Designing a Minibinder Against a Bacillaceae Dihydrofolate Reductase

A surface that mixes charged, polar and greasy groups poses a chemical problem: a binder must cover the hydrocarbon without stripping polar groups of water and leaving them unpaired. Our target, dihydrofolate reductase from Bacillaceae, presents such a site, with leucines and a valine lying among arginines, lysines, amides and acids.

Target sequence: MLSILVTHDKHRVIGSNNQLPWHLPEGLHFLNKVTTKKTIIMGRKTFEAYGKPLPNRKTIVLTRDRNYRPYGVEVVRNFNLLKLCKDQPGEYFVIGGEELFRQALSIVDKLYVIYIDKSFDGDAYFPELPADEWELLSEKQGIKDEKNPYDYYFKTYIRRK

The starting binder has 63 residues and three helices: NDDDDDVKPHSPEENLRDYIEYLAELIRRFKAAGGGEDSERLLREIVQLIKLIEKVIDELANQ

This is the structural model for those sequences.
């Protein structure tokens, strides 16, 4: 199964200058919980923003740079090769950035969206979901507190048949 | 954000080249795996990659 996991705001902002414009530890906890002992897939700029592979999971970095070989990750050099993940047991998570989300939205089976009900300034966006292609399976409000000072929701979507 | 060139669609000829290179890598890994779950996973990837190669050859034949 190939899935997207994304955090975006009211206007689908996902980043600003290769950084998140918010601080939402519960969003990171959710990512860690869902992807531990599984595989995450990201573009080169997103991986460089992390600096190193997240522990206890496999990391795939998508780039055409034939000389890019960071330690601790698998490099894939063609987007269409990510389709091979759909025929493997387990769940594979695309976690960004902008262009990878735009391309992956056509092939993924499931979306995990952390929605922040606030507007931030940003330069990277998650694409608009075609309402006739995606069904909302569940929505759960996150706990707002001092460390997570936003109204935010965990939404799960599945591709309509 | 990713570099747009890393992710954007490639020509059928570029796709075929990339798929063949990846197939060679999967075959090397399969030979090194020595059996078990890793070998089964790699073999499934090889089979699916051959289907992608067949599909892109059909695209090239229809140009």
């Amino acid at each position: 199964m190939l899935s997207i996991l994304v955090t975006h705001d009211k206007h689908r902002v996902i980043g600003s200058n290769n950084q998140l414009p918010w601080h939402l530890p519960e969003g990171l906890h959710f990512l860690n919980k869902v992807t531990t002992k599984k595989t995450i897939i990201m573009g080169r700029k997103t991986f460089e923003a992390y600096g190193k592979p997240l522990p206890n999971r496999k990391t795939i970095v998508l780039t055409r740079d034939r000389n890019y070989r960071p330690y601790g990750v698998e490099v894939v050099r063609n987007f269409n090769l990510l389709k091979l993940c759909k025929d493997q047991p387990g769940e594979y998570f695309v976690i960004g950035g902008e262009e990878l989300f735009r391309q992956a939205l056509s092939i993924v089976d499931k979306l995990y969206v952390i929605y922040i009900d606030k507007s931030f300034d940003g330069d990277a966006y998650f694409p608009e979901l075609p309402a006739d292609e995606w069904e909302l399976l569940s929505e759960k409000q996150g706990i707002k507190d001092e460390k997570n000072p936003y109204d935010y929701y965990f939404k799960t979507y599945i591709r309509r048949k | 954000n990713d570099d747009d060139d890393d992710v954007k669609p490639h020509s059928p000829e570029e796709n075929l080249r990339d798929y063949i290179e990846y197939l060679a890598e999967l075959i090397r890994r399969f030979k090194a795996a020595g059996g078990g779950e890793d070998s089964e996973r790699l073999l499934r990837e090889i089979v699916q990659l051959i289907k992608l190669i067949e599909k892109v050859i059909d695209e090239l034949a229809n140009q």

All structures and binding outcomes here are computational estimates, and none has been measured. Each variant is compared with the parent sequence, meaning the best design up to that point. Mutations are always in the binder, and target residues are identified as such.

1. Asp18Gly is predicted to be strongly deleterious. In the parent sequence, Asp18 on helix 2 forms a salt bridge with target Arg66 and both hydrogen bonds to and rests against target Asn78. The variant yields no reliable model of the complex. Glycine removes the carboxylate and also tends to destabilize helices, and either effect could contribute. Asp18 stays.

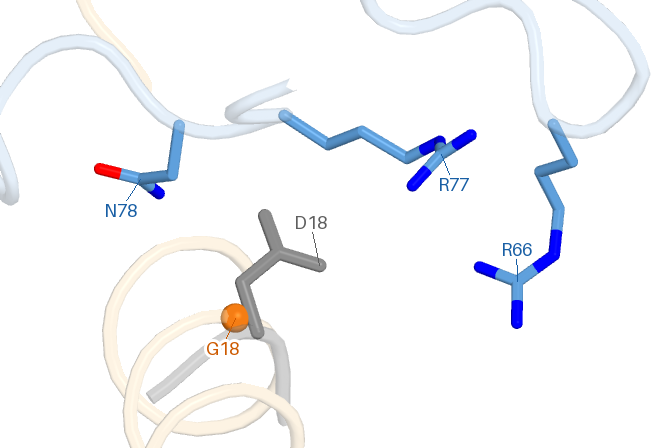
Asp18Gly beside target Arg66, Arg77 and Asn78, with the old side chain in gray, the new one in orange and target residues in blue. These views use one predicted model apiece and draw its polar contacts as dashes; the discussion ignores those that don't recur across predictions.

2. Glu45Met outperforms the parent sequence in silico. Glu45, on helix 3, only grazes target Leu84 and Gln88, whereas methionine packs against both. A flexible, nonpolar chain probably suits the leucine better than a carboxylate, which is costly to remove from water. Binder Tyr22 and Arg29 also gain packing against target Val76 and Glu74, respectively. Met45 is carried forward.

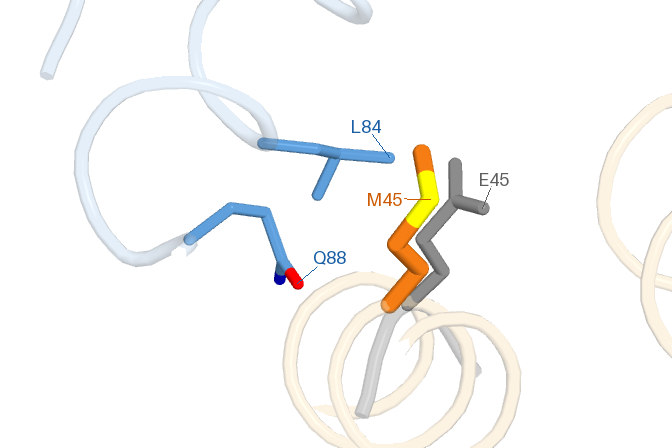
Glu45Met with target Leu84 and Gln88.

3. Asn62Ala is predicted to be neutral. Near the end of helix 3, neither side chain makes a lasting contact with the target, so the interface has little to gain or lose. The parent sequence is unchanged.

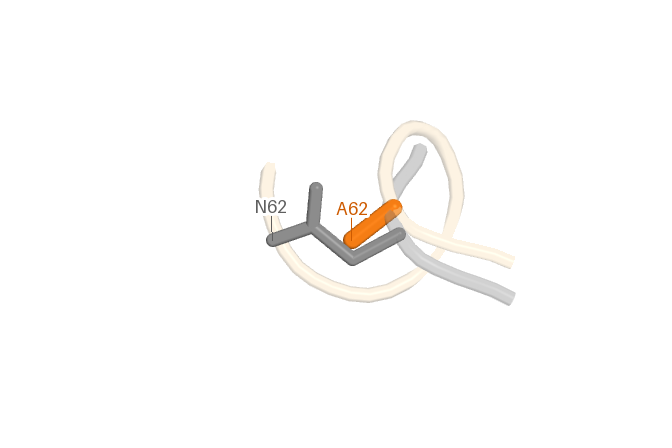
Asn62Ala, with no target residue near enough to draw.

4. With Met45Phe, predicted binding stays about level. The ring retains the contacts with target Leu84 and Gln88 and also reaches target Cys85 and Tyr92. However, binder Tyr22 loses its packing on target Leu84, and binder Gln48 leaves target Asp87. The larger side chain seems to gain contact at its neighbors' expense, and methionine is kept.

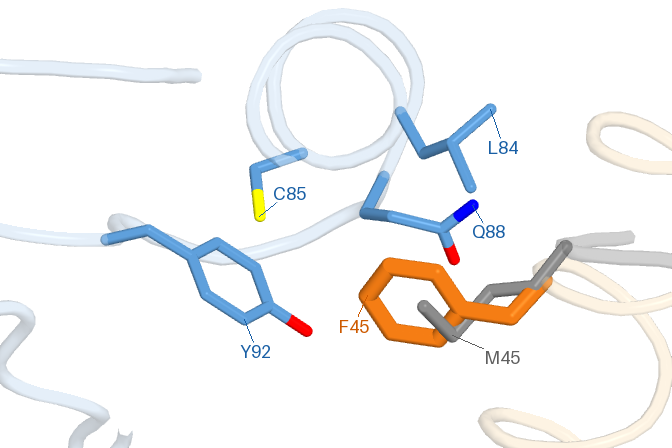
Met45Phe among target Leu84, Cys85, Gln88 and Tyr92.

5. Asn1Ile is expected to give a weaker binder. The terminal asparagine just brushes target Lys45, while isoleucine settles against target Asn18. Packing is lost between binder Asp3 and target Lys45, and between binder Arg29 and target Glu74. The hydrophobic terminus may be drawing the binder into a less favorable arrangement, and it is not retained.

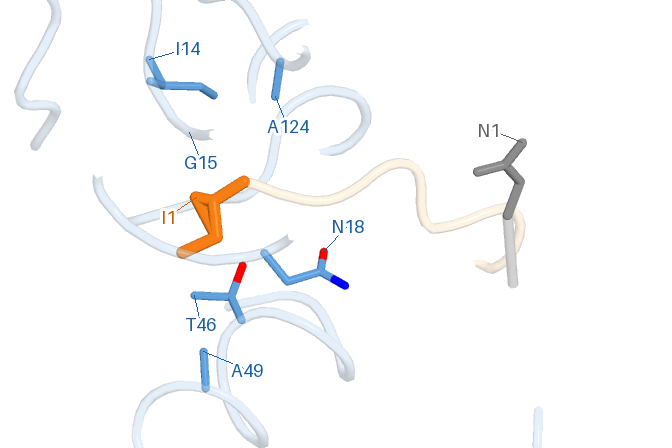
Asn1Ile, with the old binder overlaid on the new pose, near target Ile14, Gly15, Asn18, Thr46, Ala49 and Ala124.

6. Tyr19Ser+Tyr22Phe+Arg29Leu+Arg44Asn underperforms by a wide margin in silico. On helix 2, Tyr19 hydrogen bonds to target Asn80 and covers it and target Leu81; serine scarcely reaches the leucine. Phe22 still lies against target Leu81 and Leu84, but loses target Val76 and has no hydroxyl for target Glu74. Leu29 gives up the salt bridge to that same glutamate, and Asn44 on helix 3 loses the packing on target Pro89. New contacts from binder residues 7 to 9 apparently fail to compensate. The damage cannot be assigned to one mutation, and all are dropped.

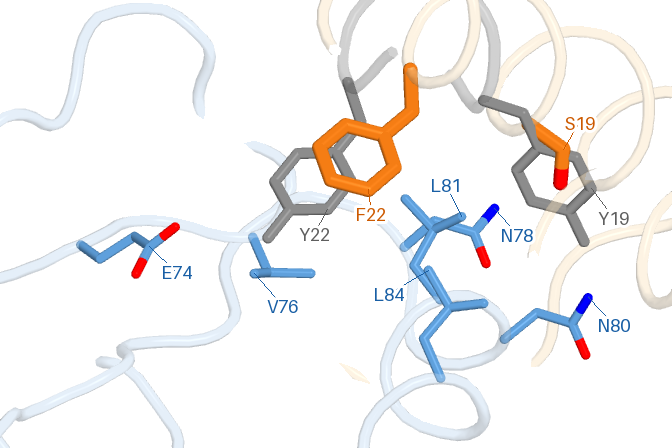
Tyr22Phe and Tyr19Ser facing target Glu74, Val76, Asn78, Asn80, Leu81 and Leu84.

7. Asp5Glu+Asp6Glu+Asn15Pro+Asp18Asn is expected to be a far weaker binder. In the parent sequence, Asp5 hardly meets the target, but Asp6 on helix 1 hydrogen bonds to target Thr63 and the backbone of target Arg64. Asn15 and Asp18 both hydrogen bond to target Asn78. No dependable pose emerges for the variant. A lengthened acid, a proline in helix 2 and a lost charge are all plausible causes, and the set is discarded.

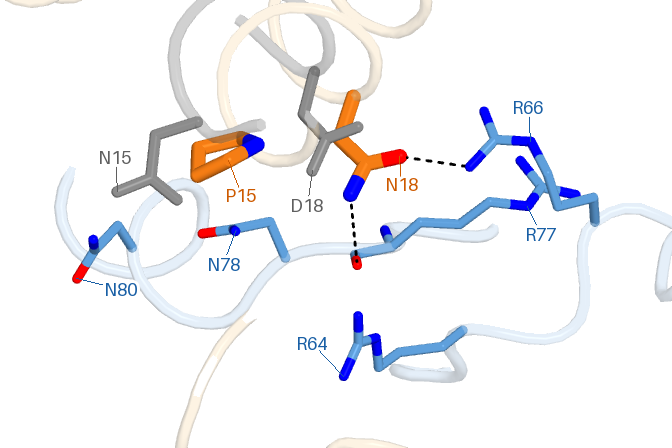
Asp18Asn and Asn15Pro near target Arg64, Arg66, Arg77, Asn78 and Asn80.

8. Asn1Ser makes no appreciable difference in silico. Serine turns a glancing contact with target Lys45 into a hydrogen bond, and binder Asp4 gains packing on target Glu99. An exposed hydrogen bond competes with water, which may explain the lack of benefit. Asn1 remains.

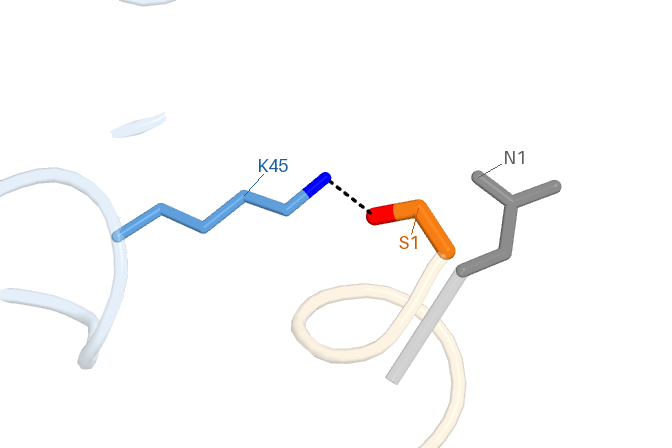
Asn1Ser next to target Lys45.

9. His10Thr+Arg41Thr is predicted to be beneficial. His10, in the loop after helix 1, leans on and hydrogen bonds to target Arg64; threonine only skims that residue and target Asn78 and Asn80. On helix 3, Arg41 sits near the likewise positive target Lys58, whereas Thr41 is uncharged and lightly touches target Gln88 and Tyr92. Binder Asn15 gains a hydrogen bond to target Asn80, and Met45 trades target Leu84 for Tyr92. Relief of repulsion is a reasonable explanation, although the mutations are not separated. Both enter the parent sequence.

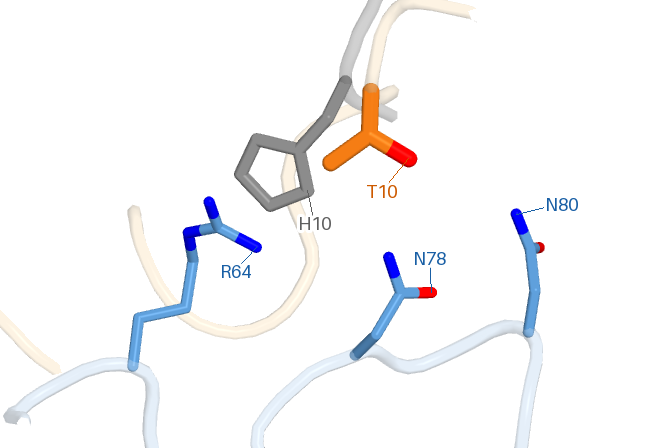
His10Thr with target Arg64, Asn78 and Asn80.

10. Asp18Glu+Tyr22Val underperforms in silico. Asp18 now pairs with both target Arg64 and Arg66. The longer glutamate keeps the bridge to Arg64 and the hydrogen bond to target Asn78, but loses Arg66. Tyr22 spans target Glu74, Val76, Leu81 and Leu84 and hydrogen bonds to the glutamate, while valine reaches only Leu81. Preserving charge or hydrophobicity appears insufficient when the shape changes, though either mutation could be responsible. Neither is kept.

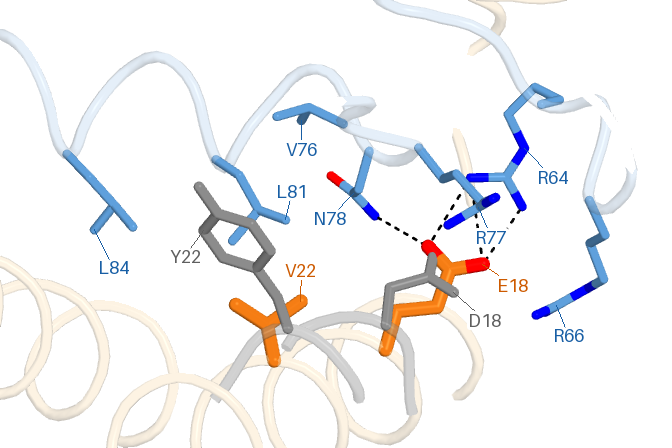
Asp18Glu and Tyr22Val opposite target Arg64, Arg66, Val76, Arg77, Asn78, Leu81 and Leu84.

11. For Thr41Leu, the prediction is neutral. Leucine exchanges the faint contacts with target Gln88 and Tyr92 for packing on target Pro89. Binder Met45 and Leu52 gain contact with target Leu84, but Met45 loses target Tyr92. The packing seems to be redistributed without net gain, so Thr41 stays.

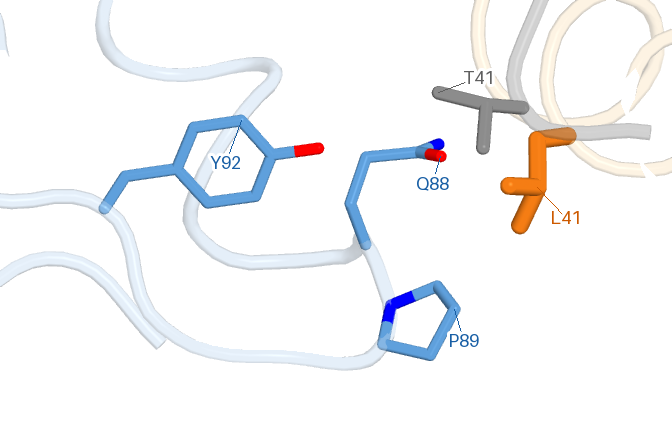
Thr41Leu beside target Gln88, Pro89 and Tyr92.

12. Asp2Glu performs much like the parent sequence in silico. Neither acid holds a persistent contact with the target from this early position in helix 1, and the charge is the same. The mutation is not adopted.

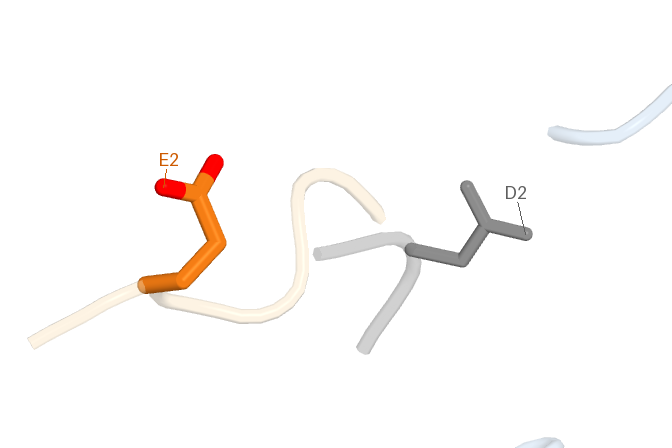
Asp2Glu, with the old binder overlaid on the new pose and no target residue within drawing range.

13. Val7Phe+Lys8Arg+Ala24Gly+Glu25Val is expected to be a stronger binder. Val7, on helix 1, packs against target Glu99, Leu100 and Gln103. Phenylalanine keeps these, extends to target Leu62 and adds a backbone hydrogen bond with target Gln103. Arg8 in the loop brings positive charge near target Arg64, where lysine had no regular contact, and positions 24 and 25 on helix 2 remain off the interface. Binder Asn15 loses its bond to target Asn80. Fuller hydrophobic packing by Phe7 is the likeliest source of the gain, but it is not tested alone. All four mutations are carried forward.

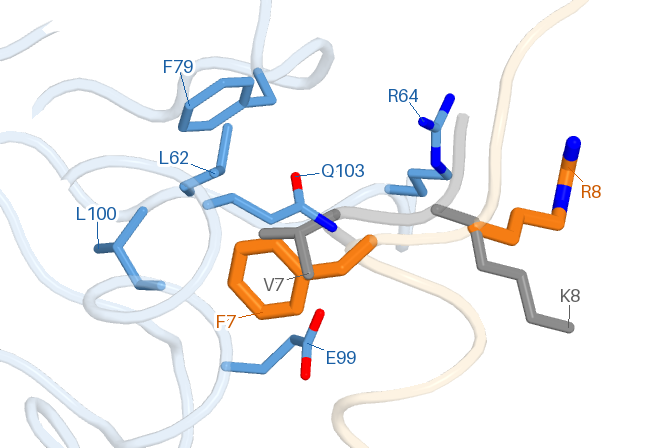
Val7Phe and Lys8Arg with target Leu62, Arg64, Phe79, Glu99, Leu100 and Gln103.

14. Asp2Asn leaves predicted binding essentially unchanged. The aspartate now lies at the fringe of target Arg44 and Lys45, and asparagine packs against that arginine. Neither the charge nor the added contact seems to matter much here, and Asp2 is retained.

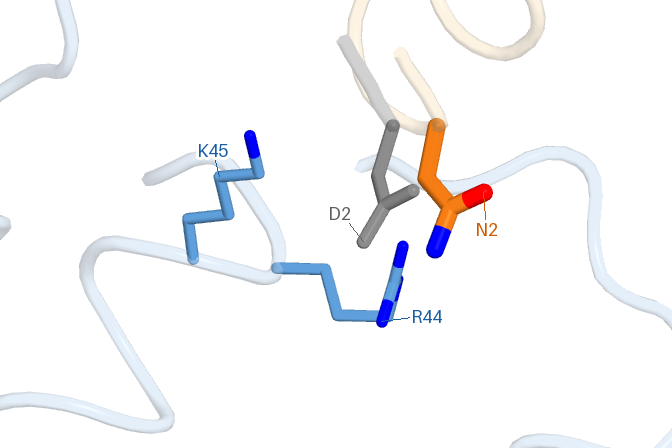
Asp2Asn near target Arg44 and Lys45.

15. Asp2Asn+Asp6Pro is predicted to be deleterious. Asn2 makes no stable contact this time. Proline packs on target Leu62 and Thr63, but cannot reproduce the hydrogen bonds from Asp6 to target Thr63 and the Arg64 backbone. Binder Asp3 also leaves target Lys45, and Phe7 loses its backbone hydrogen bond. Since Asp2Asn alone is neutral, the proline is the probable cause, through lost bonds or a distorted helix 1. The parent sequence stands.

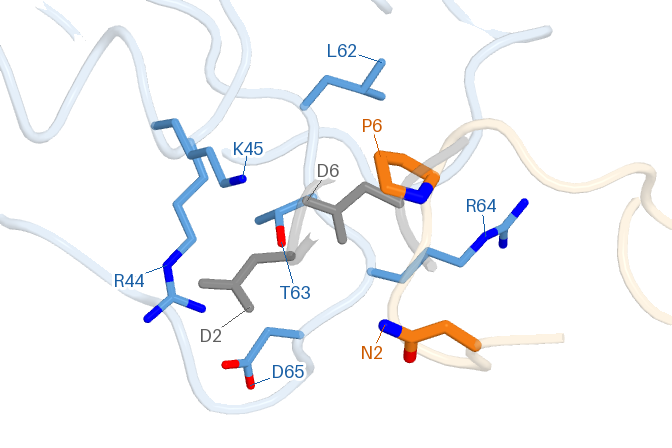
Asp6Pro and Asp2Asn alongside target Arg44, Lys45, Leu62, Thr63, Arg64 and Asp65.

16. Asp6Asn+Leu49Phe heavily underperforms in silico, and the binder cannot be placed with confidence. Asparagine is about the size of Asp6, but replaces a charged acceptor group with a neutral amide, which may bond less well to target Thr63 and the Arg64 backbone. On helix 3, Leu49 rests on target Leu84, where a ring could cause crowding. The two explanations cannot be distinguished, and both mutations are dropped.

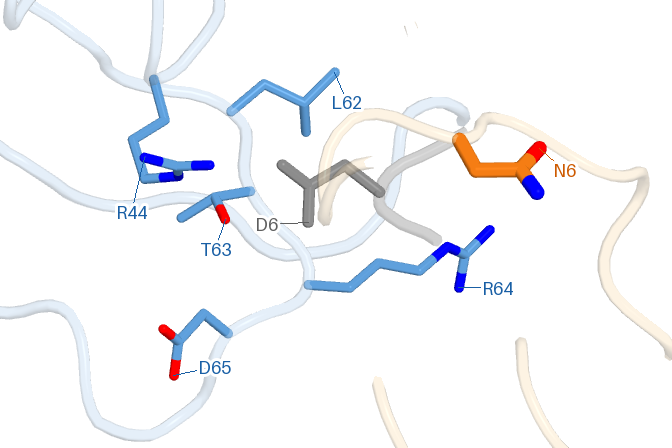
Asp6Asn with target Arg44, Leu62, Thr63, Arg64 and Asp65.

17. Arg29Tyr is expected to bind about as well as the parent sequence. Arginine packs against target Glu74 and forms a salt bridge with it, whereas tyrosine makes only marginal contact. The ion pair therefore seems to contribute little on balance. Arg29 is kept.

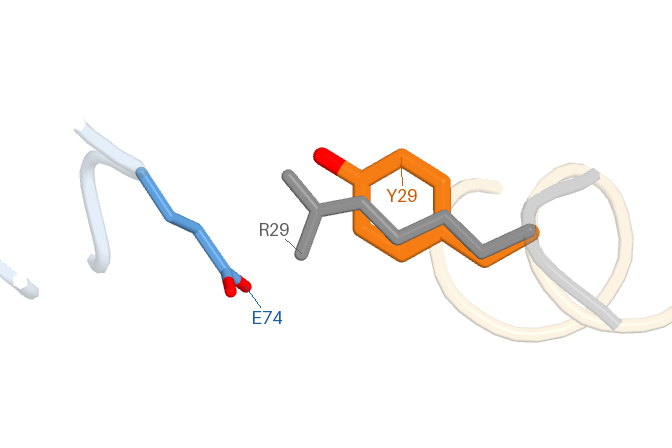
Arg29Tyr facing target Glu74.

18. Asn15Asp+Arg44Tyr+Gln48Asp+Leu52Ile gives a weaker binder by prediction. Asp15 preserves the hydrogen bond to target Asn78, and position 52 remains peripheral to target Leu84. On helix 3, Tyr44 loses the hydrogen bond and packing that arginine makes with target Gln88. Asp48 replaces a lightly touching amide with a negative charge close to target Asp87. The lost bond and new repulsion plausibly outweigh added packing between binder Tyr19 and target Asn78, though no cause is isolated. The set is not adopted.

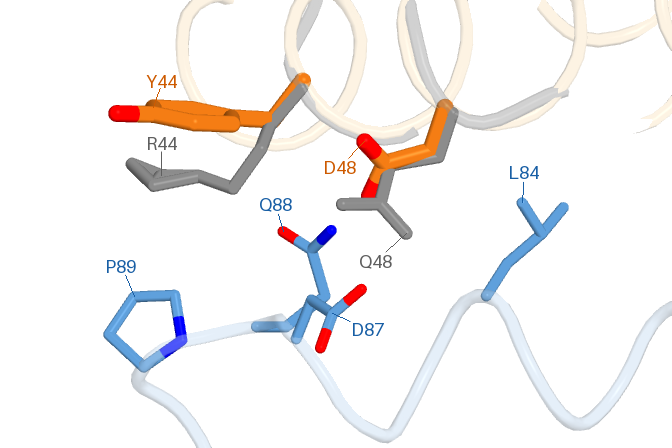
Gln48Asp and Arg44Tyr near target Leu84, Asp87, Gln88 and Pro89.

19. Asp6Tyr+Asn15Tyr+Tyr19Trp+Met45His is predicted to be severely deleterious. Larger rings replace the side chains that hydrogen bond to target Thr63, Asn78 and Asn80, and a more polar histidine replaces the methionine lying against target Gln88 and Tyr92. No credible pose results, so crowding at these positions is only a conjecture. None of the mutations is kept.

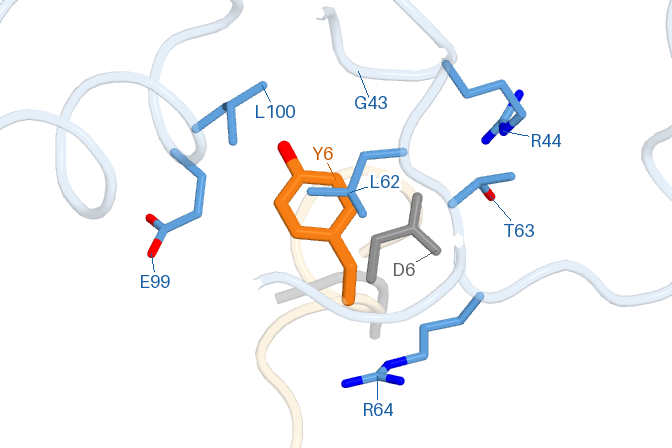
Asp6Tyr among target Gly43, Arg44, Leu62, Thr63, Arg64, Glu99 and Leu100.

The best design overall is variant 13, which carries Val7Phe+Lys8Arg+His10Thr+Ala24Gly+Glu25Val+Arg41Thr+Glu45Met. Its interface is confidently modelled, and it far outperforms the starting binder in silico.

Final sequence: NDDDDDFRPTSPEENLRDYIEYLGVLIRRFKAAGGGEDSETLLRMIVQLIKLIEKVIDELANQ

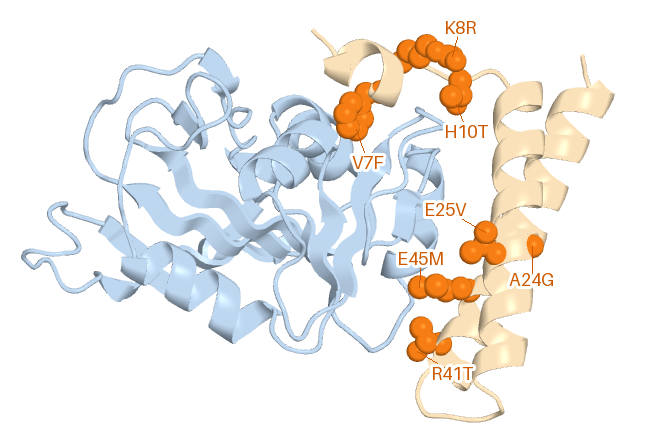
The final complex, with the target in pale blue, the binder in pale orange and side chains that differ from the start as orange spheres.

What does this target want? The predictions favor short acids at binder positions 6 and 18: Asp6 for target Thr63 and the Arg64 backbone, and Asp18 for target Arg64, Arg66 and Asn78. Every variant altering either fares worse, although only Asp18Gly is a single mutation. They also favor keeping Asn15 beside target Asn78, and Tyr19 and Tyr22, whose side chains cover target Leu81 while hydrogen bonding to target Asn80 and Glu74. That evidence comes from combined mutations.

For packing, the predictions favor methionine or phenylalanine over glutamate at binder position 45, near target Leu84, Gln88 and Tyr92. Less certainly, they favor Phe7 against target Leu62 and Leu100, an uncharged residue at position 41, and retaining Arg44 and Leu49. Binder positions 2, 29 and 62 tolerate the single mutations tried. The models argue against isoleucine at the first position, proline at 6 and glycine at 18, and suggest caution with an acid facing target Asp87 or bulky rings in place of compact hydrogen-bonding side chains.